# Side-chain edits in a nanobody designed against a bacterial immunity protein

The starting design was a 117-residue nanobody (VHH) that lay against a helical face of its target, immunity protein 7 of a bacterial polymorphic toxin system.

Target sequence: MYEFHGWAVLRYHTHDTDFEKQEAHLKILLNFIFDIDTEKVVSIKQRNGLDSFLISGLHNHKAEYVLEIFTRIAELMPGSYGLLYIHDNEEFTDEKNNKFIVWKLARGQVIEQEDNYLSPYIPTVEDPYDKDRFD

Starting design: EVQLVESGGGLVQPGGSLTLSCAASGFTFSDYDMAWYRQAPGKKRELVAYITDKGTPIYMKSVKGRFTISRDNAKNSVYLQMNSLRAEDTAVYYCAAIEDTIYRGYWGQGTLVTVSS

The two are predicted to dock like this:
């Protein structure tokens, strides 16, 4: 299982963004997302002058396109900021399969960070398996 | 009838240069953003460079600093100057006229660029 939740504010520049550049770069990004997001896990809203990106879903196996979208945001819209939380229970290392991996989007980069809030996954968000559970 | 006709593809050595041209007809060229895409064998088509109807260029990271997109609205043409060519630049290159959304617009037939010794 590959569970992912993320958000970003989509900006070419952090402030004083040229409208033409914002529009053109966003158009390029949306065309890329439309082509790659066949499962329709991405939502984009424009409200009060803010271009908001949301992504969430659950796949049976690792979905590399999820992180690829964030990498493309960083390349095309370097003023963007946001977070992507991923839990992949198929990781074979004990360190990773009991954690959310956090990817920070900022300053044109996507950087892996330690998650201090939802890790360790068990017991923070799940109980251990118990075959004798009666409720 | 809308046509986009690419030319200038060919065989070139690594480190070499090549200029691609795309001649457009059948639509109001100056109203369209233009782009170059490429597709290597067995890979998905990818954006290379983009130019707005106002002439602002945008480059993908893999080609920035090596490739230059330009347009000439009087000749209804868009160009891609490719310098410092590498083997990974080998692909069929497509000219595209980009409408407001997604892959809506017009595409050329493509021109092959091969970078090999």
């Amino acid at each position: 299982m590959y569970e992912f939740h993320g958000w970003a504010v989509l900006r070419y520049h952090t402030h004083d963004t040229d409208f033409e550049k914002q529009e053109a770069h966003l158009k390029i990004l949306l065309n890329f997302i439309f082509d790659i997001d066949t499962e329709k896990v991405v939502s984009i809203k424009q409200r009060n002058g803010l271009d908001s990106f949301l992504i969430s879903g659950l796949h049976n196996h690792k979905a590399e396109y999820v992180l690829e979208i964030f990498t493309r945001i960083a390349e095309l819209m370097p003023g963007s900021y946001g977070l992507l939380y991923i839990h992949d229970n198929e990781e074979f290392t004990d360190e990773k399969n009991n954690k959310f991996i956090v990817w920070k989007l900022a300053r044109g980069q996507v950087i892996e960070q330690e998650d201090n809030y939802l890790s360790p996954y068990i017991p923070t968000v799940e109980d251990p398996y118990d075959k004798d559970r009666f409720d | 009838e809308v046509q986009l006709v690419e030319s200038g593809g060919g065989l070139v050595q690594p480190g070499g240069s090549l200029t691609l041209s795309c001649a457009a007809s059948g639509f109001t060229f100056s109203d369209y953003d233009m782009a170059w895409y490429r597709q290597a064998p067995g890979k998905k088509r990818e954006l290379v460079a983009y130019i707005t109807d106002k002439g602002t260029p945008i480059y993908m990271k893999s080609v920035k600093g090596r490739f230059t997109i330009s347009r000439d609205n009087a000749k209804n043409s868009v160009y891609l100057q490719m310098n410092s060519l590498r083997a990974e630049d080998t692909a069929v290159y497509y000219c595209a006229a980009i409408e407001d959304t997604i892959y809506r617009g017009y595409w050329g037939q493509g021109t092959l660029v091969t970078v090999s010794s």

Numbering is sequential along each chain, not by an antibody scheme. In the binder's CDR1, Asp33 formed a salt bridge with target Lys27. Framework Leu47 and CDR2 residues Tyr50 and Ile58 gathered around target Ile28, while binder Thr52 and Thr56 hydrogen-bonded to target Glu20. CDR3 reached target Asn31 and Asp35, and the framework also met target Glu75 and Leu76.

All structures were modeled, and every binding outcome is a prediction drawn from them, not a measurement.

## 1. Mutant I58V, G105S

Binder Ile58 rested on target Ala24, His25 and Ile28, while Gly105 had no stable partner. Introduced together, I58V and G105S improved the predicted affinity and were carried forward.

Val58 kept target His25 and Ile28, and Ser105 hydrogen-bonded to target Asn31. The pose shifted, giving up CDR2 contacts with target Glu20 but pairing binder Tyr37 with target Asn31 and binder Asp53 with target Lys27. The smaller valine and the added hydroxyl may both have helped reseat the binder.

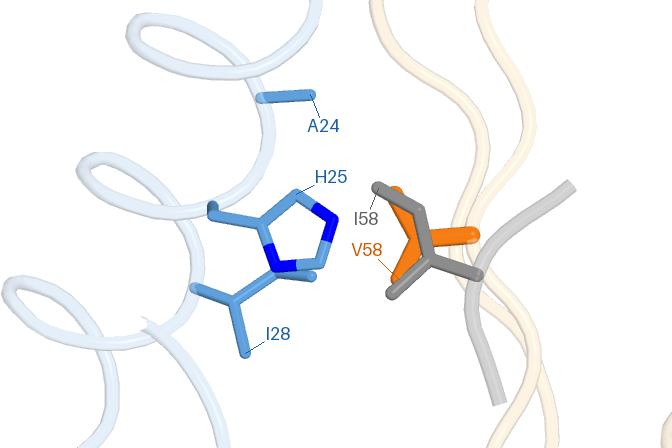
I58V beside target Ala24, His25 and Ile28, with the old side chain gray, the new one orange and target residues blue. These views use one predicted model apiece and draw its polar contacts as dashes; only those that persist from model to model count as bonds in the text.

## 2. Mutant D33Q, D100E, R104L

Binder Asp33 and Asp100 formed salt bridges with target Lys27, and Arg104 lay against target Phe34. Relative to the best design so far, these edits made a far poorer predicted binder. No reliable pose emerged; neutralizing Asp33 is one possible cause.

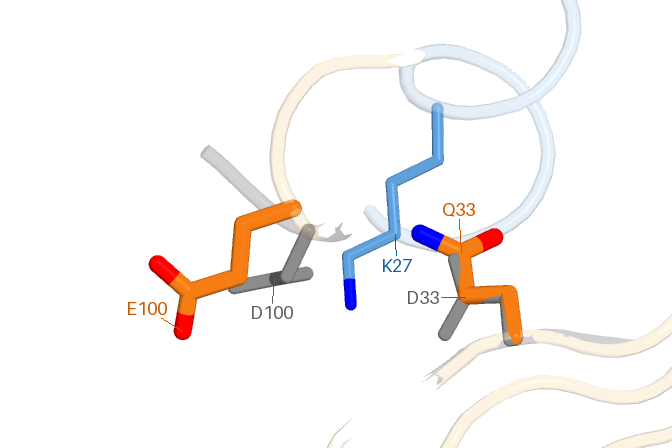
D33Q and D100E near target Lys27, overlaid on the earlier pose.

## 3. Mutant Y50F, R104H, S105T

Binder Tyr50, Arg104 and Ser105 touched target Ile28, Phe34 and Asn31, respectively. The edits did not appreciably alter the predicted association and were not kept.

Phe50 contacted target Lys27 and Ile28, and Thr105 preserved the hydrogen bond. His104 left target Phe34, but binder Tyr103 reached it, perhaps compensating.

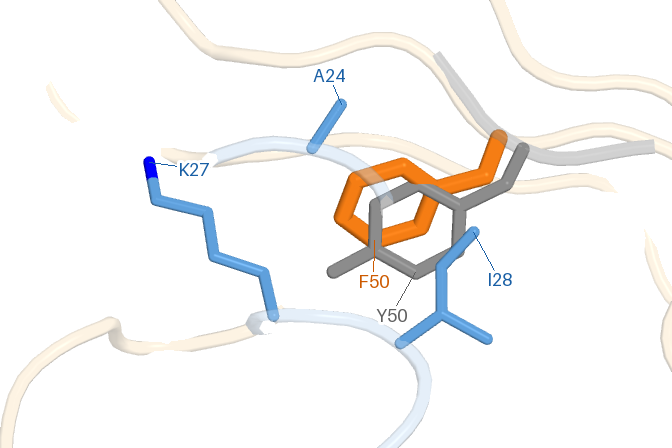
Y50F with target Ala24, Lys27 and Ile28.

## 4. Mutant Y103F

Binder Tyr103 lay across target Lys27, Leu30 and Asn31, with a backbone hydrogen bond to the last. The effect of Y103F on predicted binding was detrimental.

Phe103 held no lasting contact, and binder Asp53, Ile98 and Arg104 also lost interactions. Because only a hydroxyl was removed, that group probably helped seat the ring.

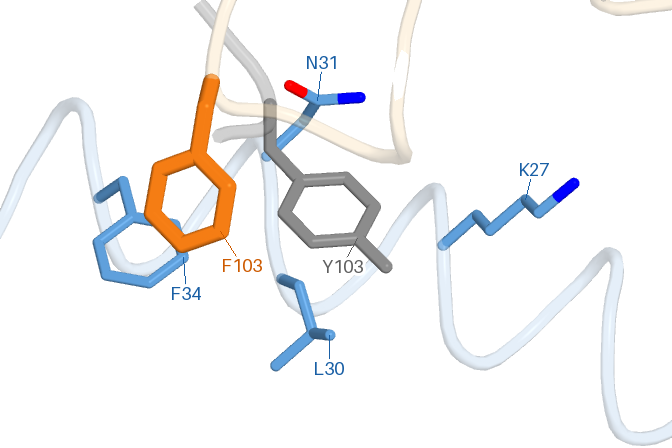
Y103F with target Lys27, Leu30, Asn31 and Phe34.

## 5. Mutant D53T, D100N, R104F

Binder Asp53 and Asp100 paired with target Lys27, and Arg104 met target Phe34. Carrying these edits, the binder was severely impaired in predicted binding.

The pose moved, Thr53 and Asn100 disengaged, and Phe104 only grazed target Asn31. Less negative charge around the lysine plausibly contributed.

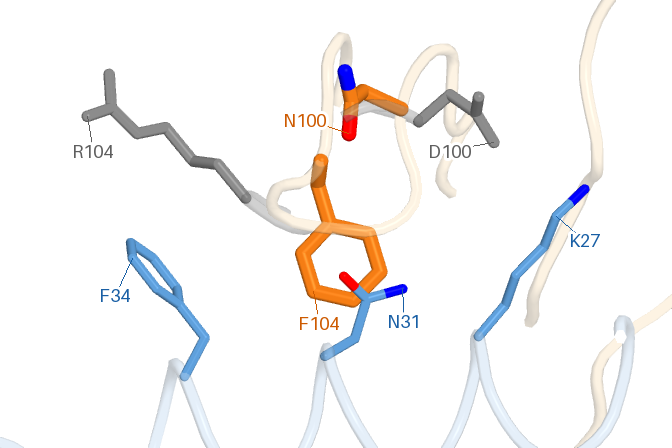
R104F and D100N with target Lys27, Asn31 and Phe34.

## 6. Mutant D31T

Binder Asp31, in CDR1, made no persistent target contact. Introducing D31T conserved the predicted affinity, and the edit was set aside. Thr31 was equally unengaged, suggesting a tolerant position outside the interface.

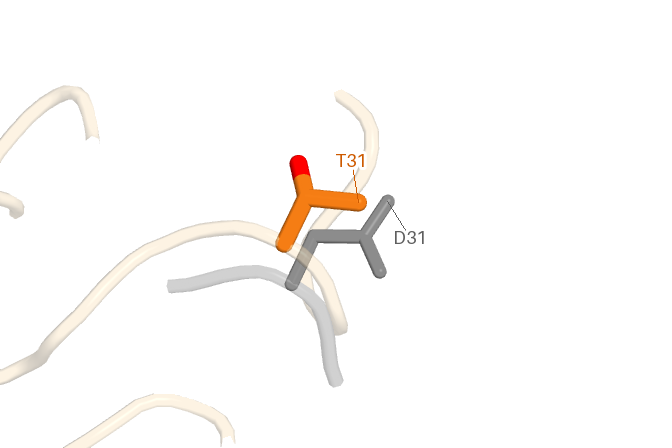
D31T, with no target residue near enough to draw.

## 7. Mutant K54A, R104V, S105L

Binder Lys54 formed a salt bridge with target Glu23, while Arg104 and Ser105 met target Phe34 and Asn31. Against the best design so far, the mutant was predicted to be a much poorer binder.

It could not be placed with confidence. These nonpolar replacements can supply neither the salt bridge nor the serine's hydrogen bond, which may explain the loss.

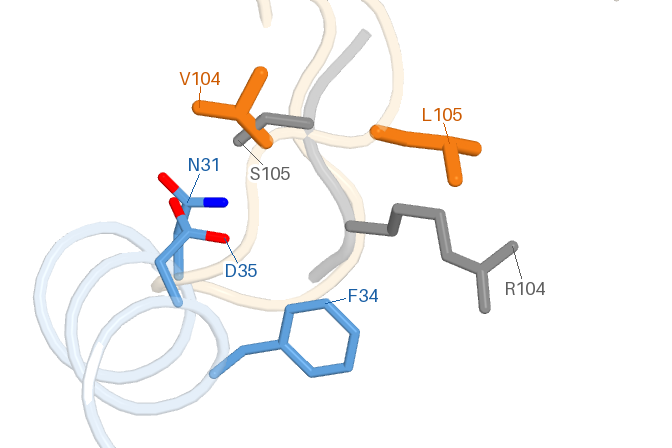
R104V and S105L near target Asn31, Phe34 and Asp35, overlaid on the earlier pose.

## 8. Mutant D33F

Binder Asp33 was paired with target Lys27. D33F greatly weakened the modeled association and left the pose uncertain. This lone edit showed the position to be sensitive, probably because a bulky, uncharged ring both removes the salt bridge and crowds the lysine.

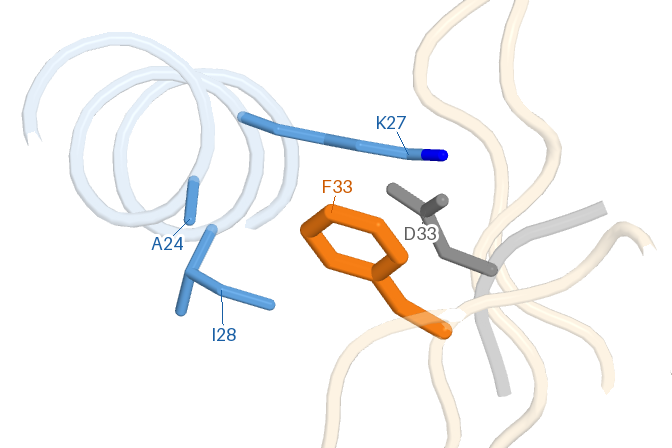
D33F with target Ala24, Lys27 and Ile28.

## 9. Mutant V58T, D100W, Y103L

Binder Val58 sat on target His25 and Ile28, while Asp100 and Tyr103 both engaged target Lys27. The predicted effect of the edits was strongly detrimental.

No dependable pose was found. Placing a hydroxyl against a nonpolar patch, removing a charge and losing the tyrosine could each have contributed.

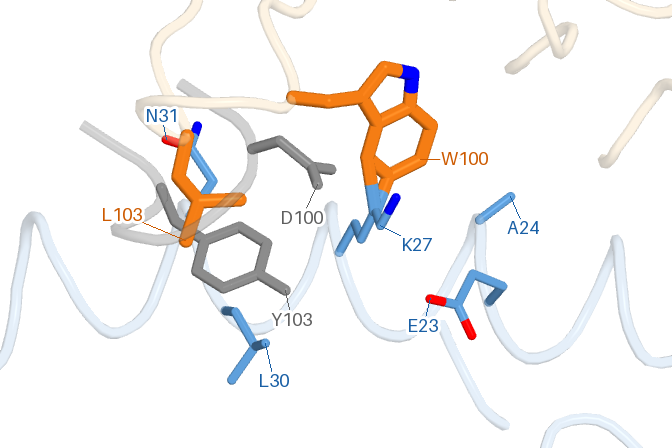
Y103L and D100W with target Lys27, Leu30, Asn31 and their neighbors.

## 10. Mutant K54G, T56S

Binder Lys54 paired with target Glu23, and Thr56 brushed target Glu20 and Ala24. With these edits, the binder was greatly impaired in computed binding.

Its placement was unresolved. Glycine cannot form the salt bridge and may have loosened CDR2, although T56S could share responsibility.

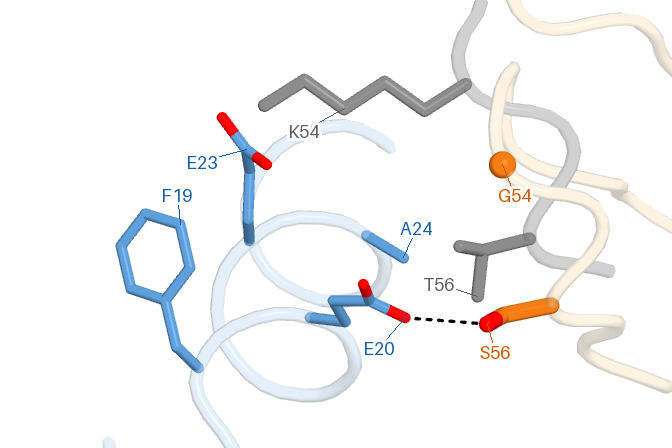
T56S and K54G with target Phe19, Glu20, Glu23 and Ala24.

## 11. Mutant I98L, Y103N, R104Y

Binder Ile98 and Tyr103 both touched target Asn31, and Arg104 met target Phe34. Once introduced, the edits severely compromised the predicted affinity. There was no trustworthy pose, but asparagine was probably too small to replace the tyrosine's packing.

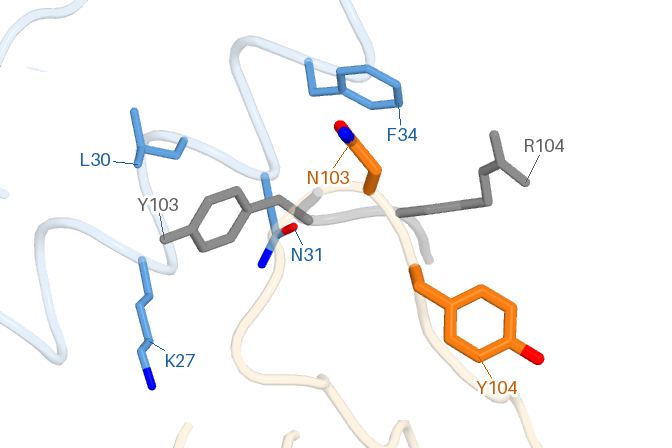
Y103N and R104Y with target Lys27, Leu30, Asn31 and Phe34.

## 12. Mutant Y103E, R104F, S105K

Binder Tyr103, Arg104 and Ser105 together covered target Lys27, Leu30, Asn31 and Phe34. The edits made the nanobody a poorer predicted binder than the best design so far.

Lys105 kept the hydrogen bond to target Asn31 and added a salt bridge to target Asp35. However, Glu103 touched only target Phe34, Phe104 disengaged, and binder Asp53 lost target Lys27. These losses apparently outweighed the new charge pair.

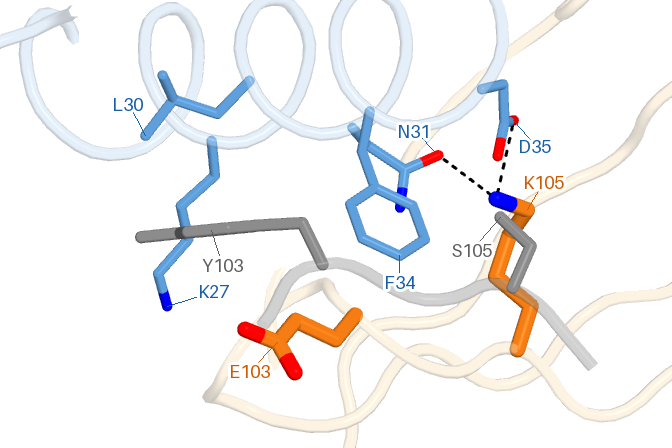
Y103E and S105K with target Lys27, Leu30, Asn31, Phe34 and Asp35.

## 13. Mutant I98L, D100W, S105F

Binder Ile98 and Ser105 contacted target Asn31, and Asp100 paired with target Lys27. The edits weakened the predicted association.

Trp100 lay on target Lys27 and Leu30, and Phe105 on target Asn31, which Leu98 scarcely reached. Binder Asp53 and Tyr103 both lost the lysine, suggesting that added bulk displaced more useful interactions.

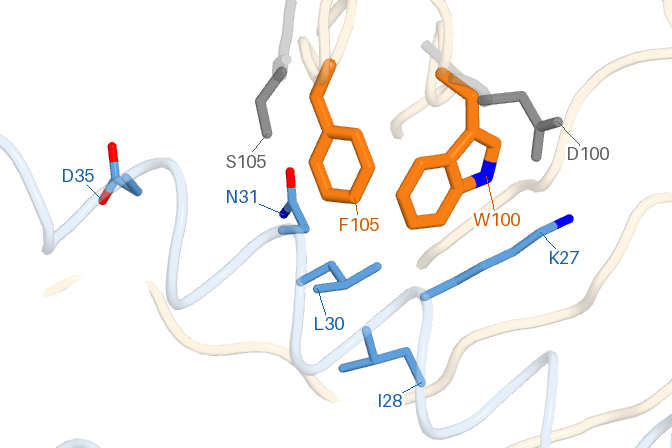
D100W and S105F with target Lys27, Leu30, Asn31 and their neighbors.

## 14. Mutant D33E, I98A, Y103W

Binder Asp33 paired with target Lys27, while Ile98 and Tyr103 met target Asn31. The computed effect of the edits on binding was highly unfavorable.

No convincing pose resulted. Position 33 stayed acidic and 103 aromatic, so their larger size may have mattered, as may the packing removed at 98.

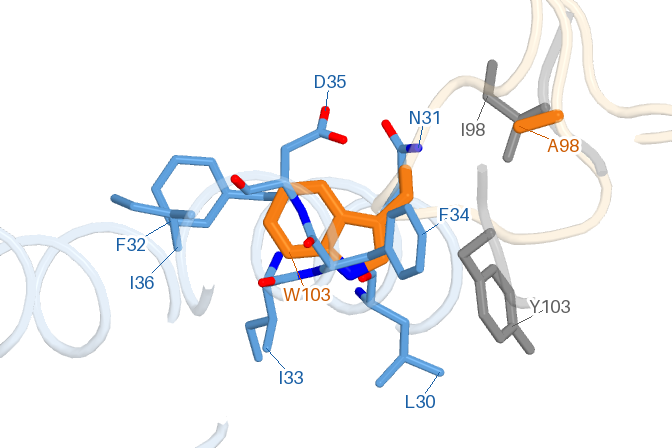
Y103W and I98A near target Leu30 through Ile36, overlaid on the earlier pose.

## 15. Mutant T56V, Y103R, S105K

Binder Thr56 skimmed target Glu20 and Ala24, Tyr103 spanned target Lys27, Leu30 and Asn31, and Ser105 hydrogen-bonded to that asparagine. Carrying these edits, the binder improved in predicted binding and replaced mutant 1 as the best design so far.

Val56 settled against target Glu20, Lys21 and Ala24, Arg103 lay along target Leu30 and Phe34, and Lys105 formed a salt bridge with target Asp35. Binder Tyr37, Ile98 and Arg104 lost contacts, which fuller CDR2 packing and the new charge pair may have offset.

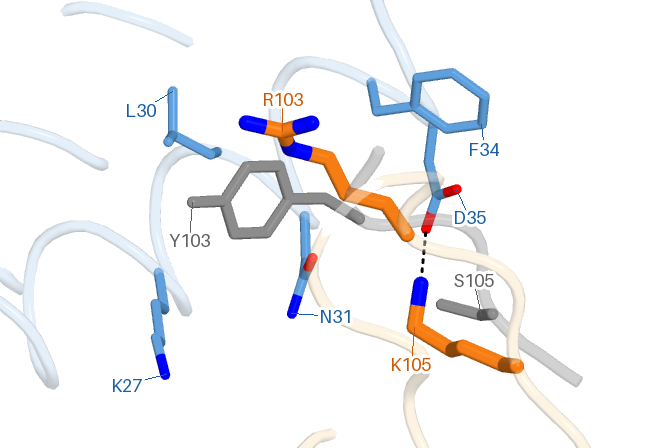
Y103R and S105K with target Lys27, Leu30, Asn31, Phe34 and Asp35.

## 16. Mutant I98Y, D100E, R103L

Binder Ile98 now only grazed target Asn31, Asp100 touched target Lys27, and Arg103 covered target Leu30 and Phe34. Introduced into this design, the edits compromised the predicted affinity and were dropped.

Tyr98 pressed against target Asn31, but Glu100 disengaged and Leu103 kept only target Phe34. Binder Val56 also left target Ala24, hinting at a looser overall fit.

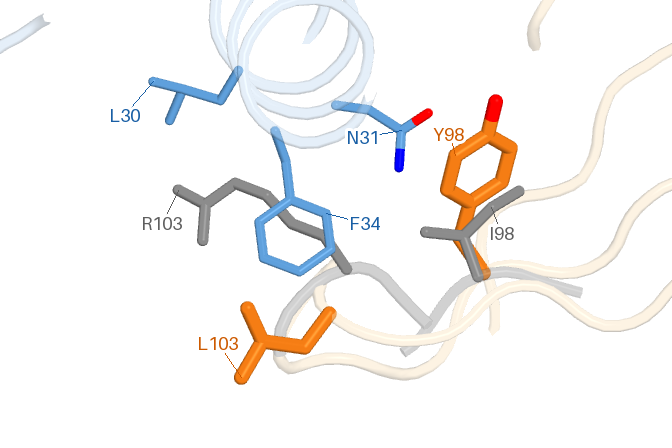
R103L and I98Y with target Leu30, Asn31 and Phe34.

## 17. Mutant I102T

Binder Ile102 made marginal contact with target Phe34. Relative to the best design so far, I102T made a better predicted binder and was retained. Thr102 touched the same residue just as lightly, so the contacts did not explain the gain.

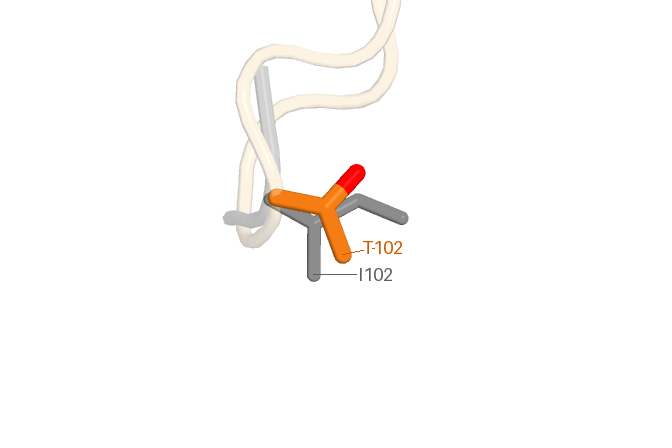
I102T, with no target residue near enough to draw.

## 18. Mutant D31T, R103Y, K105S

Binder Asp31 had no partner, Arg103 lay on target Leu30 and Phe34, and Lys105 paired with target Asp35. The edits strengthened the predicted association and were kept.

Tyr103 and Ser105 resumed their earlier contacts, binder Tyr37 and Ile98 regained target Asn31, and binder Arg104 returned to target Phe34. Thr31 stayed unengaged, and binder Asp100 lost a salt bridge to target Lys27. The rebuilt network around the asparagine probably drove the gain, suggesting that Val56 may have been the useful part of mutant 15.

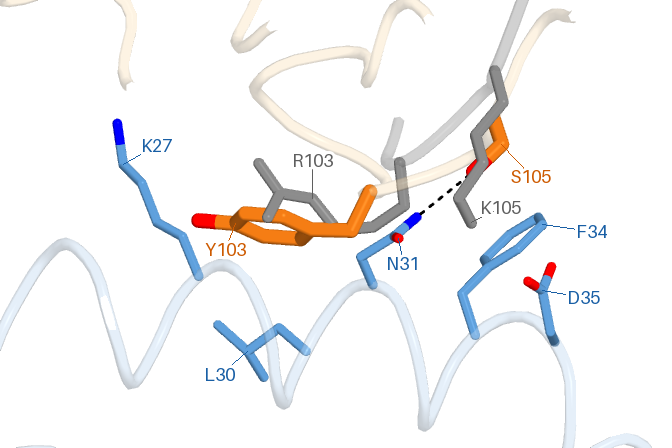
R103Y and K105S with target Lys27, Leu30, Asn31, Phe34 and Asp35.

## The final design and what the target favors

Mutant 18 was the best overall, with a confidently modeled interface and far better predicted binding than the start. It differed from the start by D31T, T56V, I58V, I102T and G105S.

Final design: EVQLVESGGGLVQPGGSLTLSCAASGFTFSTYDMAWYRQAPGKKRELVAYITDKGVPVYMKSVKGRFTISRDNAKNSVYLQMNSLRAEDTAVYYCAAIEDTTYRSYWGQGTLVTVSS

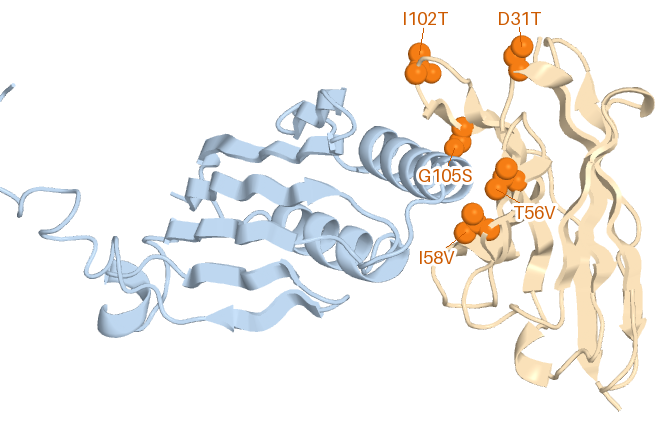
The final complex, with the target pale blue, the binder pale orange and side chains that differ from the start as orange spheres.

The predictions favored complementary charges along the helical face: aspartates at binder positions 33 and 53 for target Lys27, and lysine at 54 for target Glu23. Beside them, they favored packing by binder Leu47, Tyr50 and Val58 around target Ile28, and by Val56 over target Ala24. In CDR3, they favored tyrosine at 103 and a small hydroxyl side chain at 105, joining binder Tyr37 and Ile98 around target Asn31, with binder Arg104 against target Phe34. Threonine was preferred to isoleucine at 102.

Single edits argued against phenylalanine at binder positions 33 and 103. Combined edits argued, less specifically, against stripping charge from CDR2, placing hydrophobic residues at 104 or crowding CDR3 with larger rings.